A lysine sits just past the end of the first strand of the target, an HPr family phosphocarrier protein from a Christensenellaceae bacterium. That strand, the loop holding the lysine and a neighboring helix form the site considered here, and the binder is a 125-residue nanobody. Nothing is measured: every structure and every verdict on binding comes from computation.

Target sequence: MKETPISIKSLLPFNRQQALRIVSKADNFRAQCLIKSKDGVINAKSVLGLMSLRPGDHRLSCNGVDEEQAHETLLELLSVMLSEK

Starting nanobody: QVQLVESGGGSVQAGGSLRLSCAASGNISNIAMMGWFRQGPGKEREGVASITVSGGTTYYTDSVKGRFTISQDNAKNTIYLQMNSLKPEDTAMYFCAGQLLSYGGLLSPRLVNYWGRGTQVTVSS

In silico complex, binder last:
Amino acid sequence: MKETPISIKSLLPFNRQQALRIVSKADNFRAQCLIKSKDGVINAKSVLGLMSLRPGDHRLSCNGVDEEQAHETLLELLSVMLSEK
Amino acid sequence: QVQLVESGGGSVQAGGSLRLSCAASGNISNIAMMGWFRQGPGKEREGVASITVSGGTTYYTDSVKGRFTISQDNAKNTIYLQMNSLKPEDTAMYFCAGQLLSYGGLLSPRLVNYWGRGTQVTVSS
């Protein structure tokens, strides 16, 4: 399992287009990709899940055969999205 | 709209010390981590030290632990790298970097959002 804290509060709430971008990248990987918080766990492969994500402390968790690549790719996308704001 | 400006580079004999500074300006309120990279002749750019803006948590590459100290002055939007016990192997162009995404560890070149122009550090034997 590859899991790290992430700072994405300034992107939230995700709109549909942002959620679709994230899902499109996450779907390339076999790993389970989760965004964890105190309020629960959101599947990064779910558009509706991502759009429901609330501000707070988050952790990005990827677990599977390609977990390192999935984790890195999702971090890179989040970094790009932050720079676009 | 973010500018990172390094200073404090120069030439020094082995065993000496230098202090690098990096002043950040512009739309910097969303920067979550800052840090230092270096690139020696014929080598890939490598992470040296990083610091989280909010918590002040520091990370170092193994070759500089105990010799280099990263610190920050949030009132001046500036980070520093105190480099002690310098070795010829520390000779490199040193780059300041800013990252919008917090990531536990040294900054990753692929995640860096803002780069400075670099400052040269030369350590002679």
């Amino acid at each position: 399992m590859k899991e790290t804290p992430i700072s994405i509060k300034s992107l939230l709430p995700f709109n549909r287009q942002q959620a679709l971008r994230i899902v499109s990248k996450a779907d390339n990987f076999r790993a389970q990709c989760l965004i964890k918080s105190k309020d629960g766990v959101i599947n990064a492969k779910s558009v509706l899940g991502l759009m429901s994500l609330r501000p707070g402390d988050h952790r990005l968790s990827c677990n599977g055969v390609d977990e390192e690549q999935a984790h890195e790719t999702l971090l890179e996308l989040l970094s790009v999205m932050l720079s676009e704001k | 709209q973010v500018q990172l400006v390094e200073s404090g580079g120069g030439s020094v004999q082995a065993g000496g010390s230098l202090r690098l500074s990096c002043a950040a300006s512009g739309n910097i309120s969303n920067i979550a981590m800052m840090g230092w990279f270096r690139q020696g002749p014929g080598k890939e750019r490598e992470g040296v030290a990083s610091i989280t803006v909010s918590g002040g948590t520091t990370y170092y590459t193994d070759s500089v632990k105990g010799r280099f100290t990263i610190s920050q002055d949030n009132a001046k939007n500036t980070i520093y790298l105190q480099m002690n016990s310098l070795k010829p192997e520390d000779t490199a162009m040193y780059f300041c970097a800013g990252q919008l995404l917090s990531y536990g560890g040294l900054l990753s070149p692929r995640l860096v959002n803002y780069w400075g122009r670099g400052t040269q550090v030369t350590v002679s034997s």

Numbering runs sequentially along each chain, without an antibody scheme. Each variant is built on and compared with the parent sequence, meaning the best design so far.

The first variant is L100A+S102K+Y103W, all in the nanobody's CDR3. The starting design has no reliable placement on the target, so the old residues have no assignable contacts. Predicted affinity falls. The variant is not placed convincingly either, which leaves the loss unexplained, and the parent sequence stands.

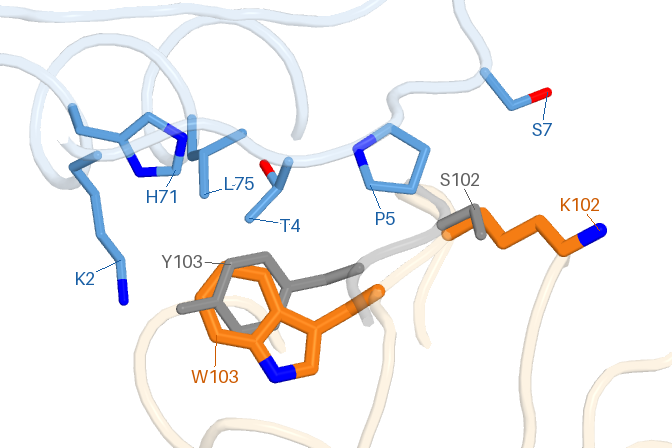
Y103W and S102K near target T4, P5, S7 and L75, with old side chains in gray, new ones in orange and target residues in blue. Only one of the repeated predictions is pictured each time, with dashes for its possible hydrogen bonds; some don't hold up in repeat predictions, and the text doesn't count them.

L111I, also in CDR3, exchanges a leucine with no defined partners for its isomer. Predicted affinity rises sharply, and this becomes the parent sequence. The nanobody now docks, with I111 packed against L75 and E76 of the target helix and its backbone hydrogen-bonded to S79. A hydrophobic side chain suits that leucine surface, but the contacts do not reveal why isoleucine does so much better here. It may nudge the loop toward a suitable shape.

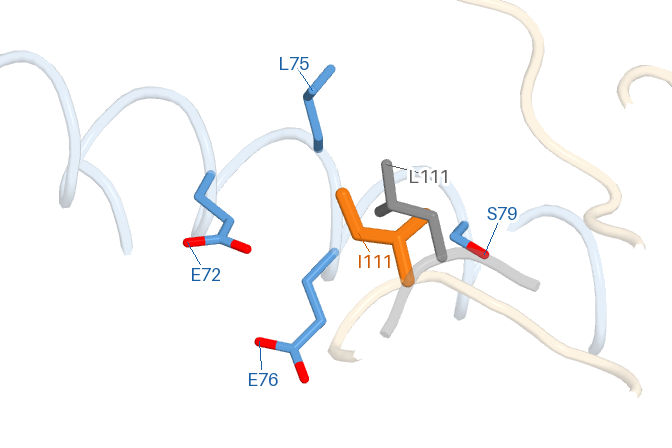
L111I beside target E72, L75, E76 and S79.

G105T puts a side chain on a CDR3 glycine that has no persistent contact with the target. Computed binding goes down a long way. The threonine finds no partner either. Binder N113 gains a hydrogen bond to the backbone of target S79, but binder L101 leaves target L78, and binder G104 loses its backbone bond to target P5. The loop probably needs a conformation that glycine adopts more easily.

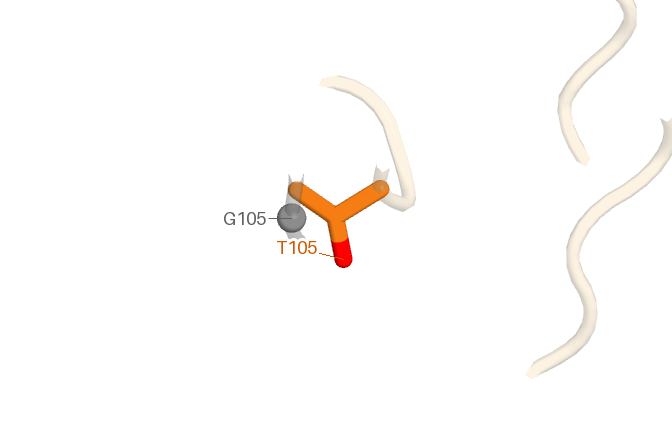
G105T, with no target residue close enough to be drawn.

S108K replaces a serine that hydrogen-bonds to target E72. The substitution is predicted to weaken binding. Despite its complementary charge, the lysine forms no lasting contact, perhaps because it is too long and mobile. Binder Y103 also lets go of target I6, and binder R110 loses its bond to target T73.

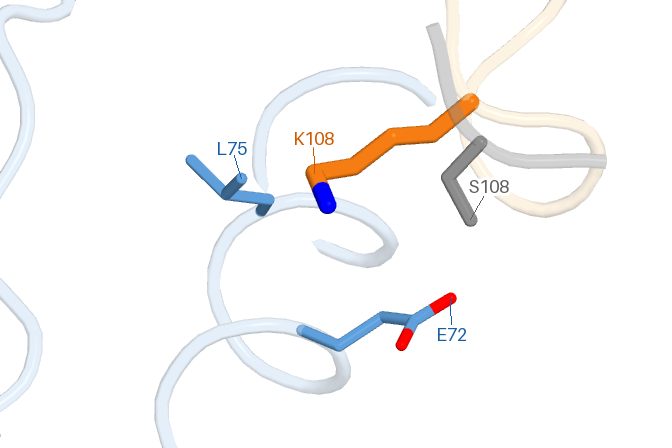
S108K near target E72 and L75.

R110K keeps the charge of an arginine that lies against target E72 and E76, forms salt bridges with both and hydrogen-bonds to T73. Predicted affinity falls. The lysine retains only the packing on E76. A guanidinium group can serve several acceptors at once, which a single amine apparently cannot match in this pose.

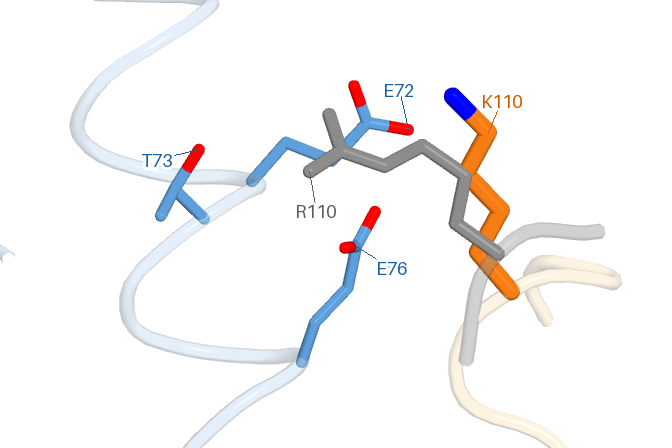
R110K with target E72, T73 and E76.

Y103R changes a tyrosine that rests on target I6 and L75, between strand and helix. It is predicted to be strongly deleterious. The arginine only grazes T4, P5 and L75. Binder S102 gains a backbone bond to target S7, but the G104 bond to P5 goes, and L101 withdraws from target L78 and S79. A long, charged side chain seems poorly matched to this nonpolar patch.

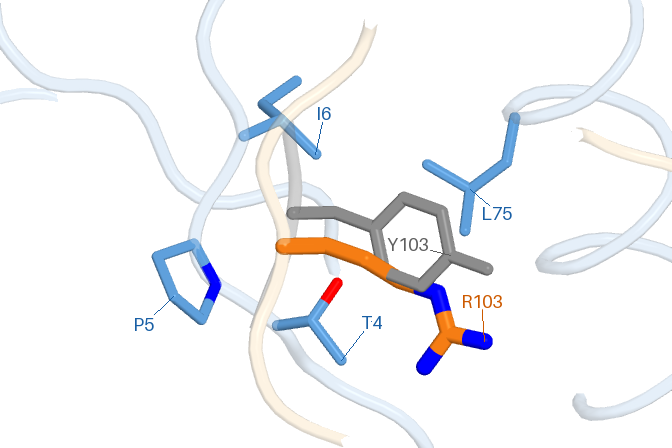
Y103R near target T4, P5, I6 and L75.

Y103F removes only the hydroxyl from that same tyrosine, keeping the ring that touches target I6 and L75. Computed binding drops steeply, and the complex can no longer be modelled with confidence. The tyrosine's contacts do not account for this, since its hydroxyl has no identified partner on the target. An aromatic ring alone is evidently not enough.

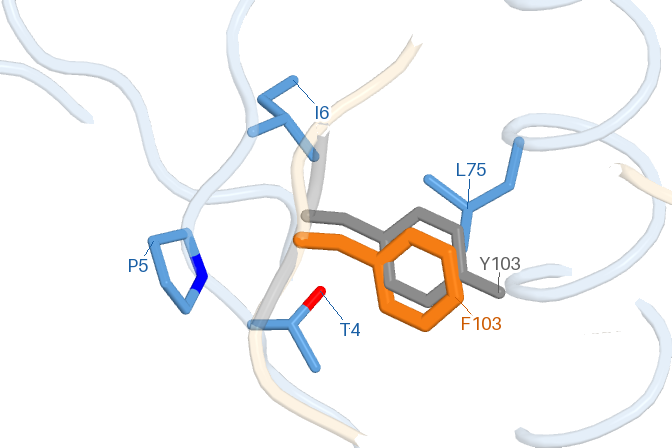
Y103F alongside target T4, P5, I6 and L75.

S108N+R110Q+I111V alters three residues facing the target helix: the serine bonded to E72, the arginine bridging E72 and E76, and the isoleucine on L75 and E76. The combination is predicted to weaken binding greatly. N108 merely brushes E72, Q110 packs on E76 without salt bridges, and V111 keeps L75 and the S79 bond but misses E76. Binder L101 loses target L78, S79 and L82. In CDR1, S29 and N30 newly reach the target's K9–L11 loop, but this apparently cannot offset the weaker hold on the helix.

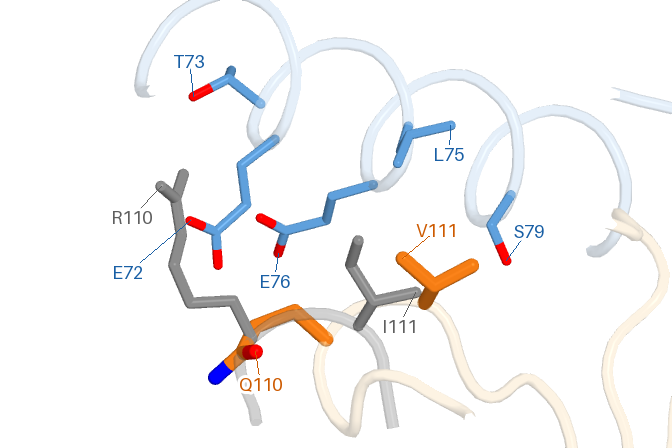
I111V and R110Q with target E72, T73, L75, E76 and S79.

Y103V+G104K+I111K replaces the tyrosine on target I6 and L75, the glycine bonded to P5, and the isoleucine on L75 and E76. Predicted affinity falls heavily, and no dependable docking remains. A charge against L75 is a plausible cause, though any of the three substitutions could be responsible.

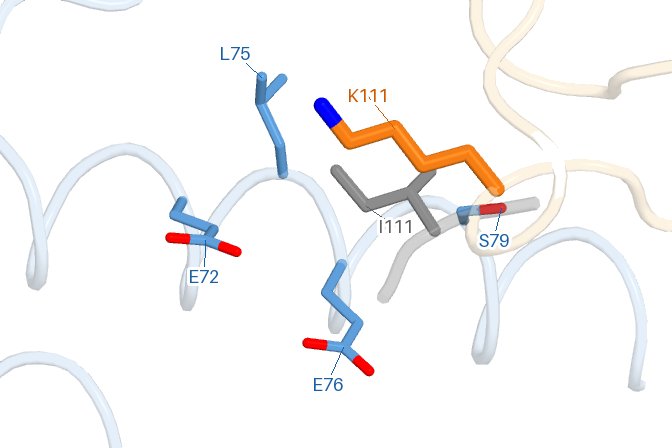
I111K near target E72, L75, E76 and S79.

L101H+S108L changes the leucine nestled among target L75, L78, S79 and L82, along with the serine bonded to E72. The pair is predicted to be highly deleterious, and the binder's position becomes uncertain. A polar ring among leucines and a hydrocarbon beside a glutamate both look mismatched, but their effects cannot be separated.

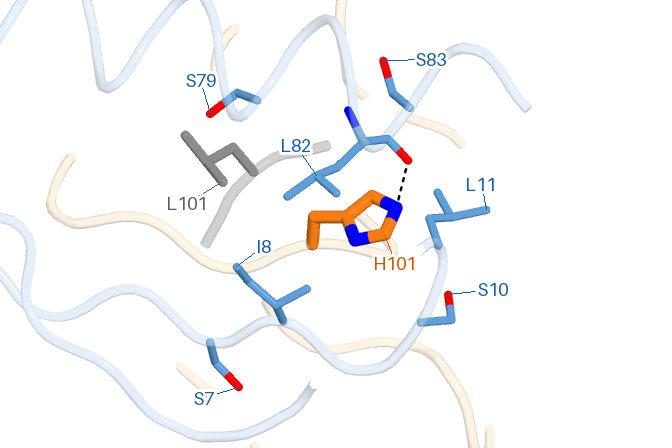
L101H near target I8, L11, S79, L82 and S83.

L101M alone tests the leucine on target L75, L78, S79 and L82 while keeping it hydrophobic. Computed binding goes down by a wide margin. Methionine retains all those partners and adds I6, so the contacts do not explain the result. Leucine's branched shape may fit better than a flexible, unbranched chain.

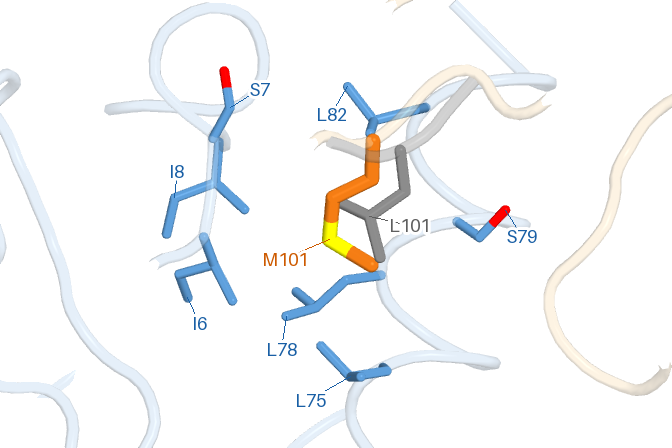
L101M among target I6, I8, L75, L78, S79 and L82.

S102H replaces a serine whose backbone pairs with that of target S7. Predicted affinity falls markedly. The histidine skims P5, I6 and S7 without that bond, G104 loses its bond to P5, and binder Y103 shifts from target I6 to T4. A rigid ring close to the backbone may push CDR3 off the strand.

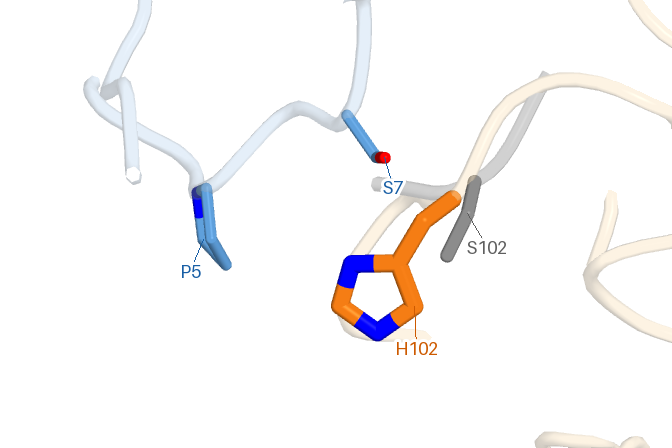
S102H beside target P5 and S7.

S54D+Y103T+S108K combines a substitution at a CDR2 serine lacking steady contacts with changes to the tyrosine on target I6 and L75 and the serine bonded to E72. The set is predicted to strengthen binding, and all three enter the parent sequence. D54 forms a salt bridge with target K9, while in CDR1 the backbone of S29 bonds to K9, and N30 bonds to S10 and packs on L11. T103 makes only glancing contact and K108 nothing stable. L101 gives up L78, G104 its bond to P5, and R110 its packing on E72. The new hold on the lysine's loop probably outweighs these losses, especially as S108K was unfavorable alone, but D54 is never tested separately.

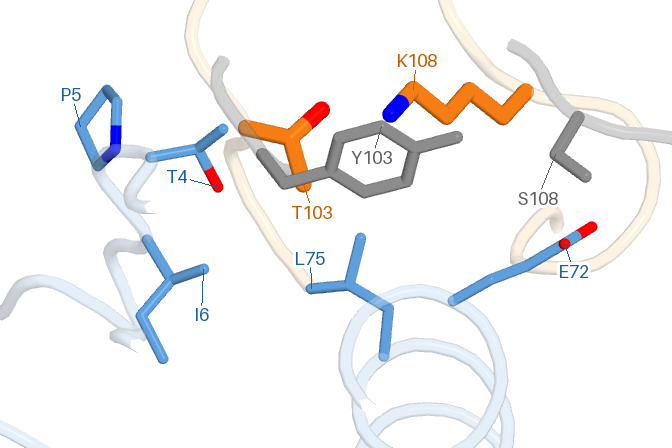
Y103T and S108K near target P5, I6, E72 and L75.

G55T+I111L changes a CDR2 glycine with no regular partner and reverts the isoleucine, which in this parent sequence packs on target L75 and bonds to S79. The pair is predicted to be neutral and is not kept. T55 stays clear of the target, L111 preserves both interactions and touches E76, and D54 now also packs on K9. With the other loops engaged, the choice of isomer may matter less, unless G55T masks a difference.

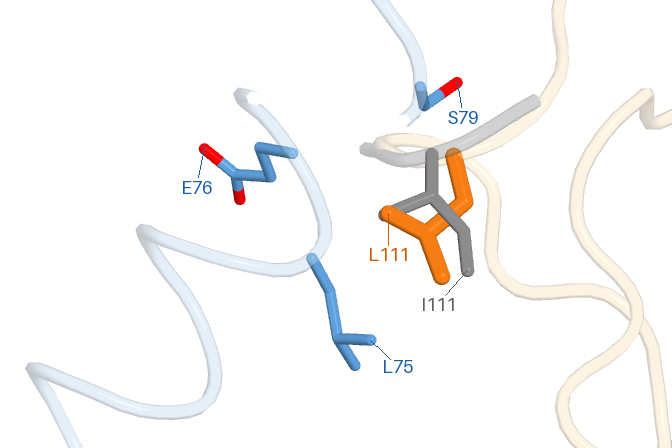
I111L against target L75, E76 and S79.

S102Q+G104H replaces the serine that packs and backbone-pairs with target S7, and the glycine that now only brushes P5. Computed binding goes up, and both substitutions are carried forward. Q102 keeps the serine's interactions, H104 packs on P5, and binder L101 gains target I6, although R110 loses its salt bridge to E72. Flexible glutamine seems to allow the strand pairing that histidine disrupted at 102, and a ring at 104 offers proline a surface that glycine lacks. Neither can be credited alone.

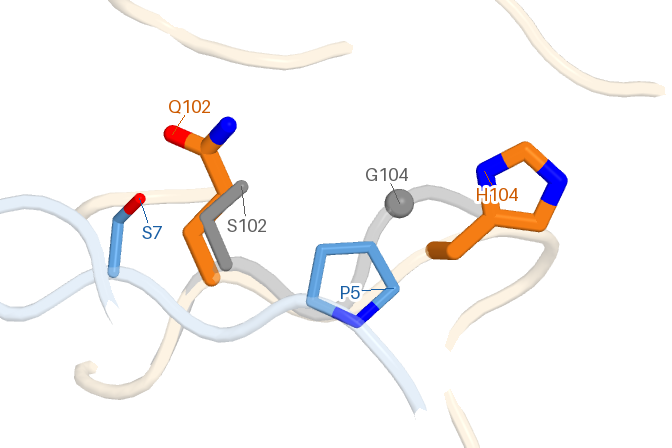
S102Q and G104H beside target P5 and S7.

S29G+I111A trims the CDR1 serine whose backbone bonds to target K9 and the isoleucine on L75 and E76. Predicted affinity falls substantially. A111 keeps the backbone bond to S79 but loses the packing. G29 leaves K9, binder N30 releases S10 and L11, and binder I31 loses its own backbone bond to K9. Glycine may loosen CDR1 while alanine leaves the helix uncovered.

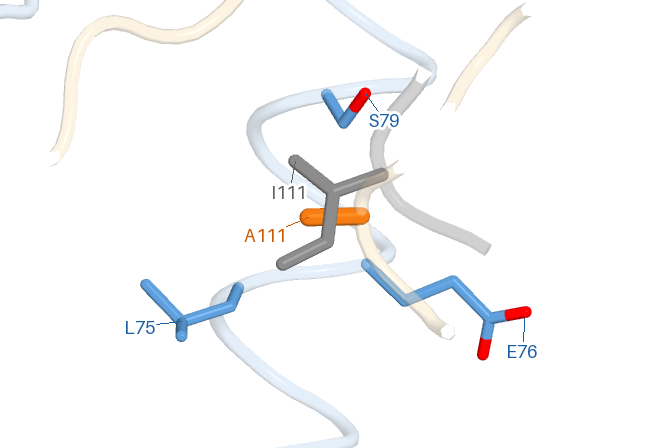
I111A near target L75, E76 and S79.

I31T+L101V+I111L changes the CDR1 isoleucine bonded to target K9, the leucine now on I6, I8, L75 and L82, and the isoleucine on L75 and E76. It is predicted to weaken binding severely, so the parent sequence stays. T31 and L111 keep their predecessors' contacts. V101 holds I6 and I8 and touches S79, but loses L75 and L82. H104 leaves P5, while R110 regains its E72 salt bridge. The likeliest cause is that valine is too short to span strand and helix, though it is not isolated.

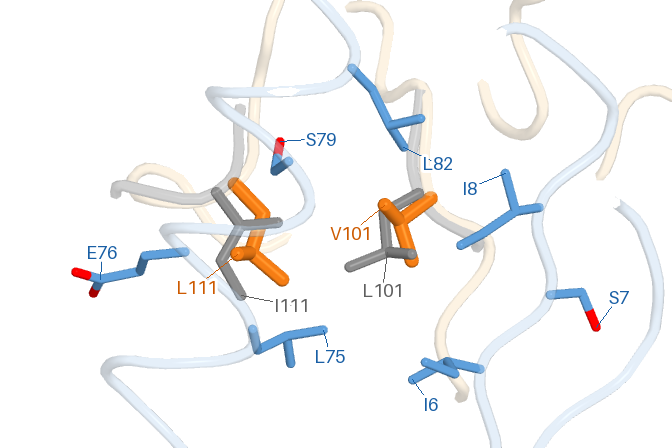
L101V and I111L with target I6, I8, L75, E76, S79 and L82.

The best design overall carries S54D+S102Q+Y103T+G104H+S108K+L111I. Its interface is modelled confidently, and its predicted binding is far stronger than the starting nanobody's.

Final sequence: QVQLVESGGGSVQAGGSLRLSCAASGNISNIAMMGWFRQGPGKEREGVASITVDGGTTYYTDSVKGRFTISQDNAKNTIYLQMNSLKPEDTAMYFCAGQLLQTHGLLKPRIVNYWGRGTQVTVSS

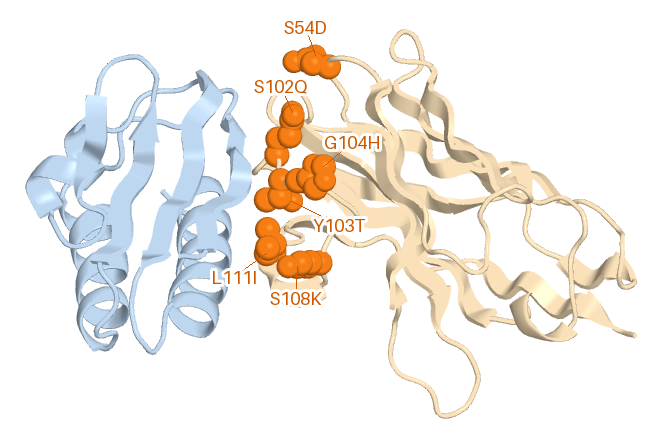
The whole final complex, with the target in pale blue, the binder in pale orange and side chains that differ from the start as orange spheres.

The predictions favor a binder that covers the nonpolar surface between the target's strand and helix. That means leucine at 101, spanning target I6, I8, L75 and L82, and isoleucine or possibly leucine at 111, against L75 and E76. Binder L100 extends the cover to L11, L82 and S83, and N113 hydrogen-bonds to S79. Along the strand, they favor serine or glutamine at 102, preserving the backbone pairing with S7, with histidine at 104 lying on P5. Target K9 is best met by an aspartate at 54 and an intact CDR1 at 29–32, while arginine is preferred to lysine at 110, beside the helix glutamates.

The predictions disfavor replacing L101, even conservatively, and putting threonine at 105, histidine at 102, or arginine or phenylalanine at 103. Variants that shorten or charge position 111 also fare badly, though always alongside other changes. T103 and K108 contribute little contact and are best regarded as tolerated in this combination.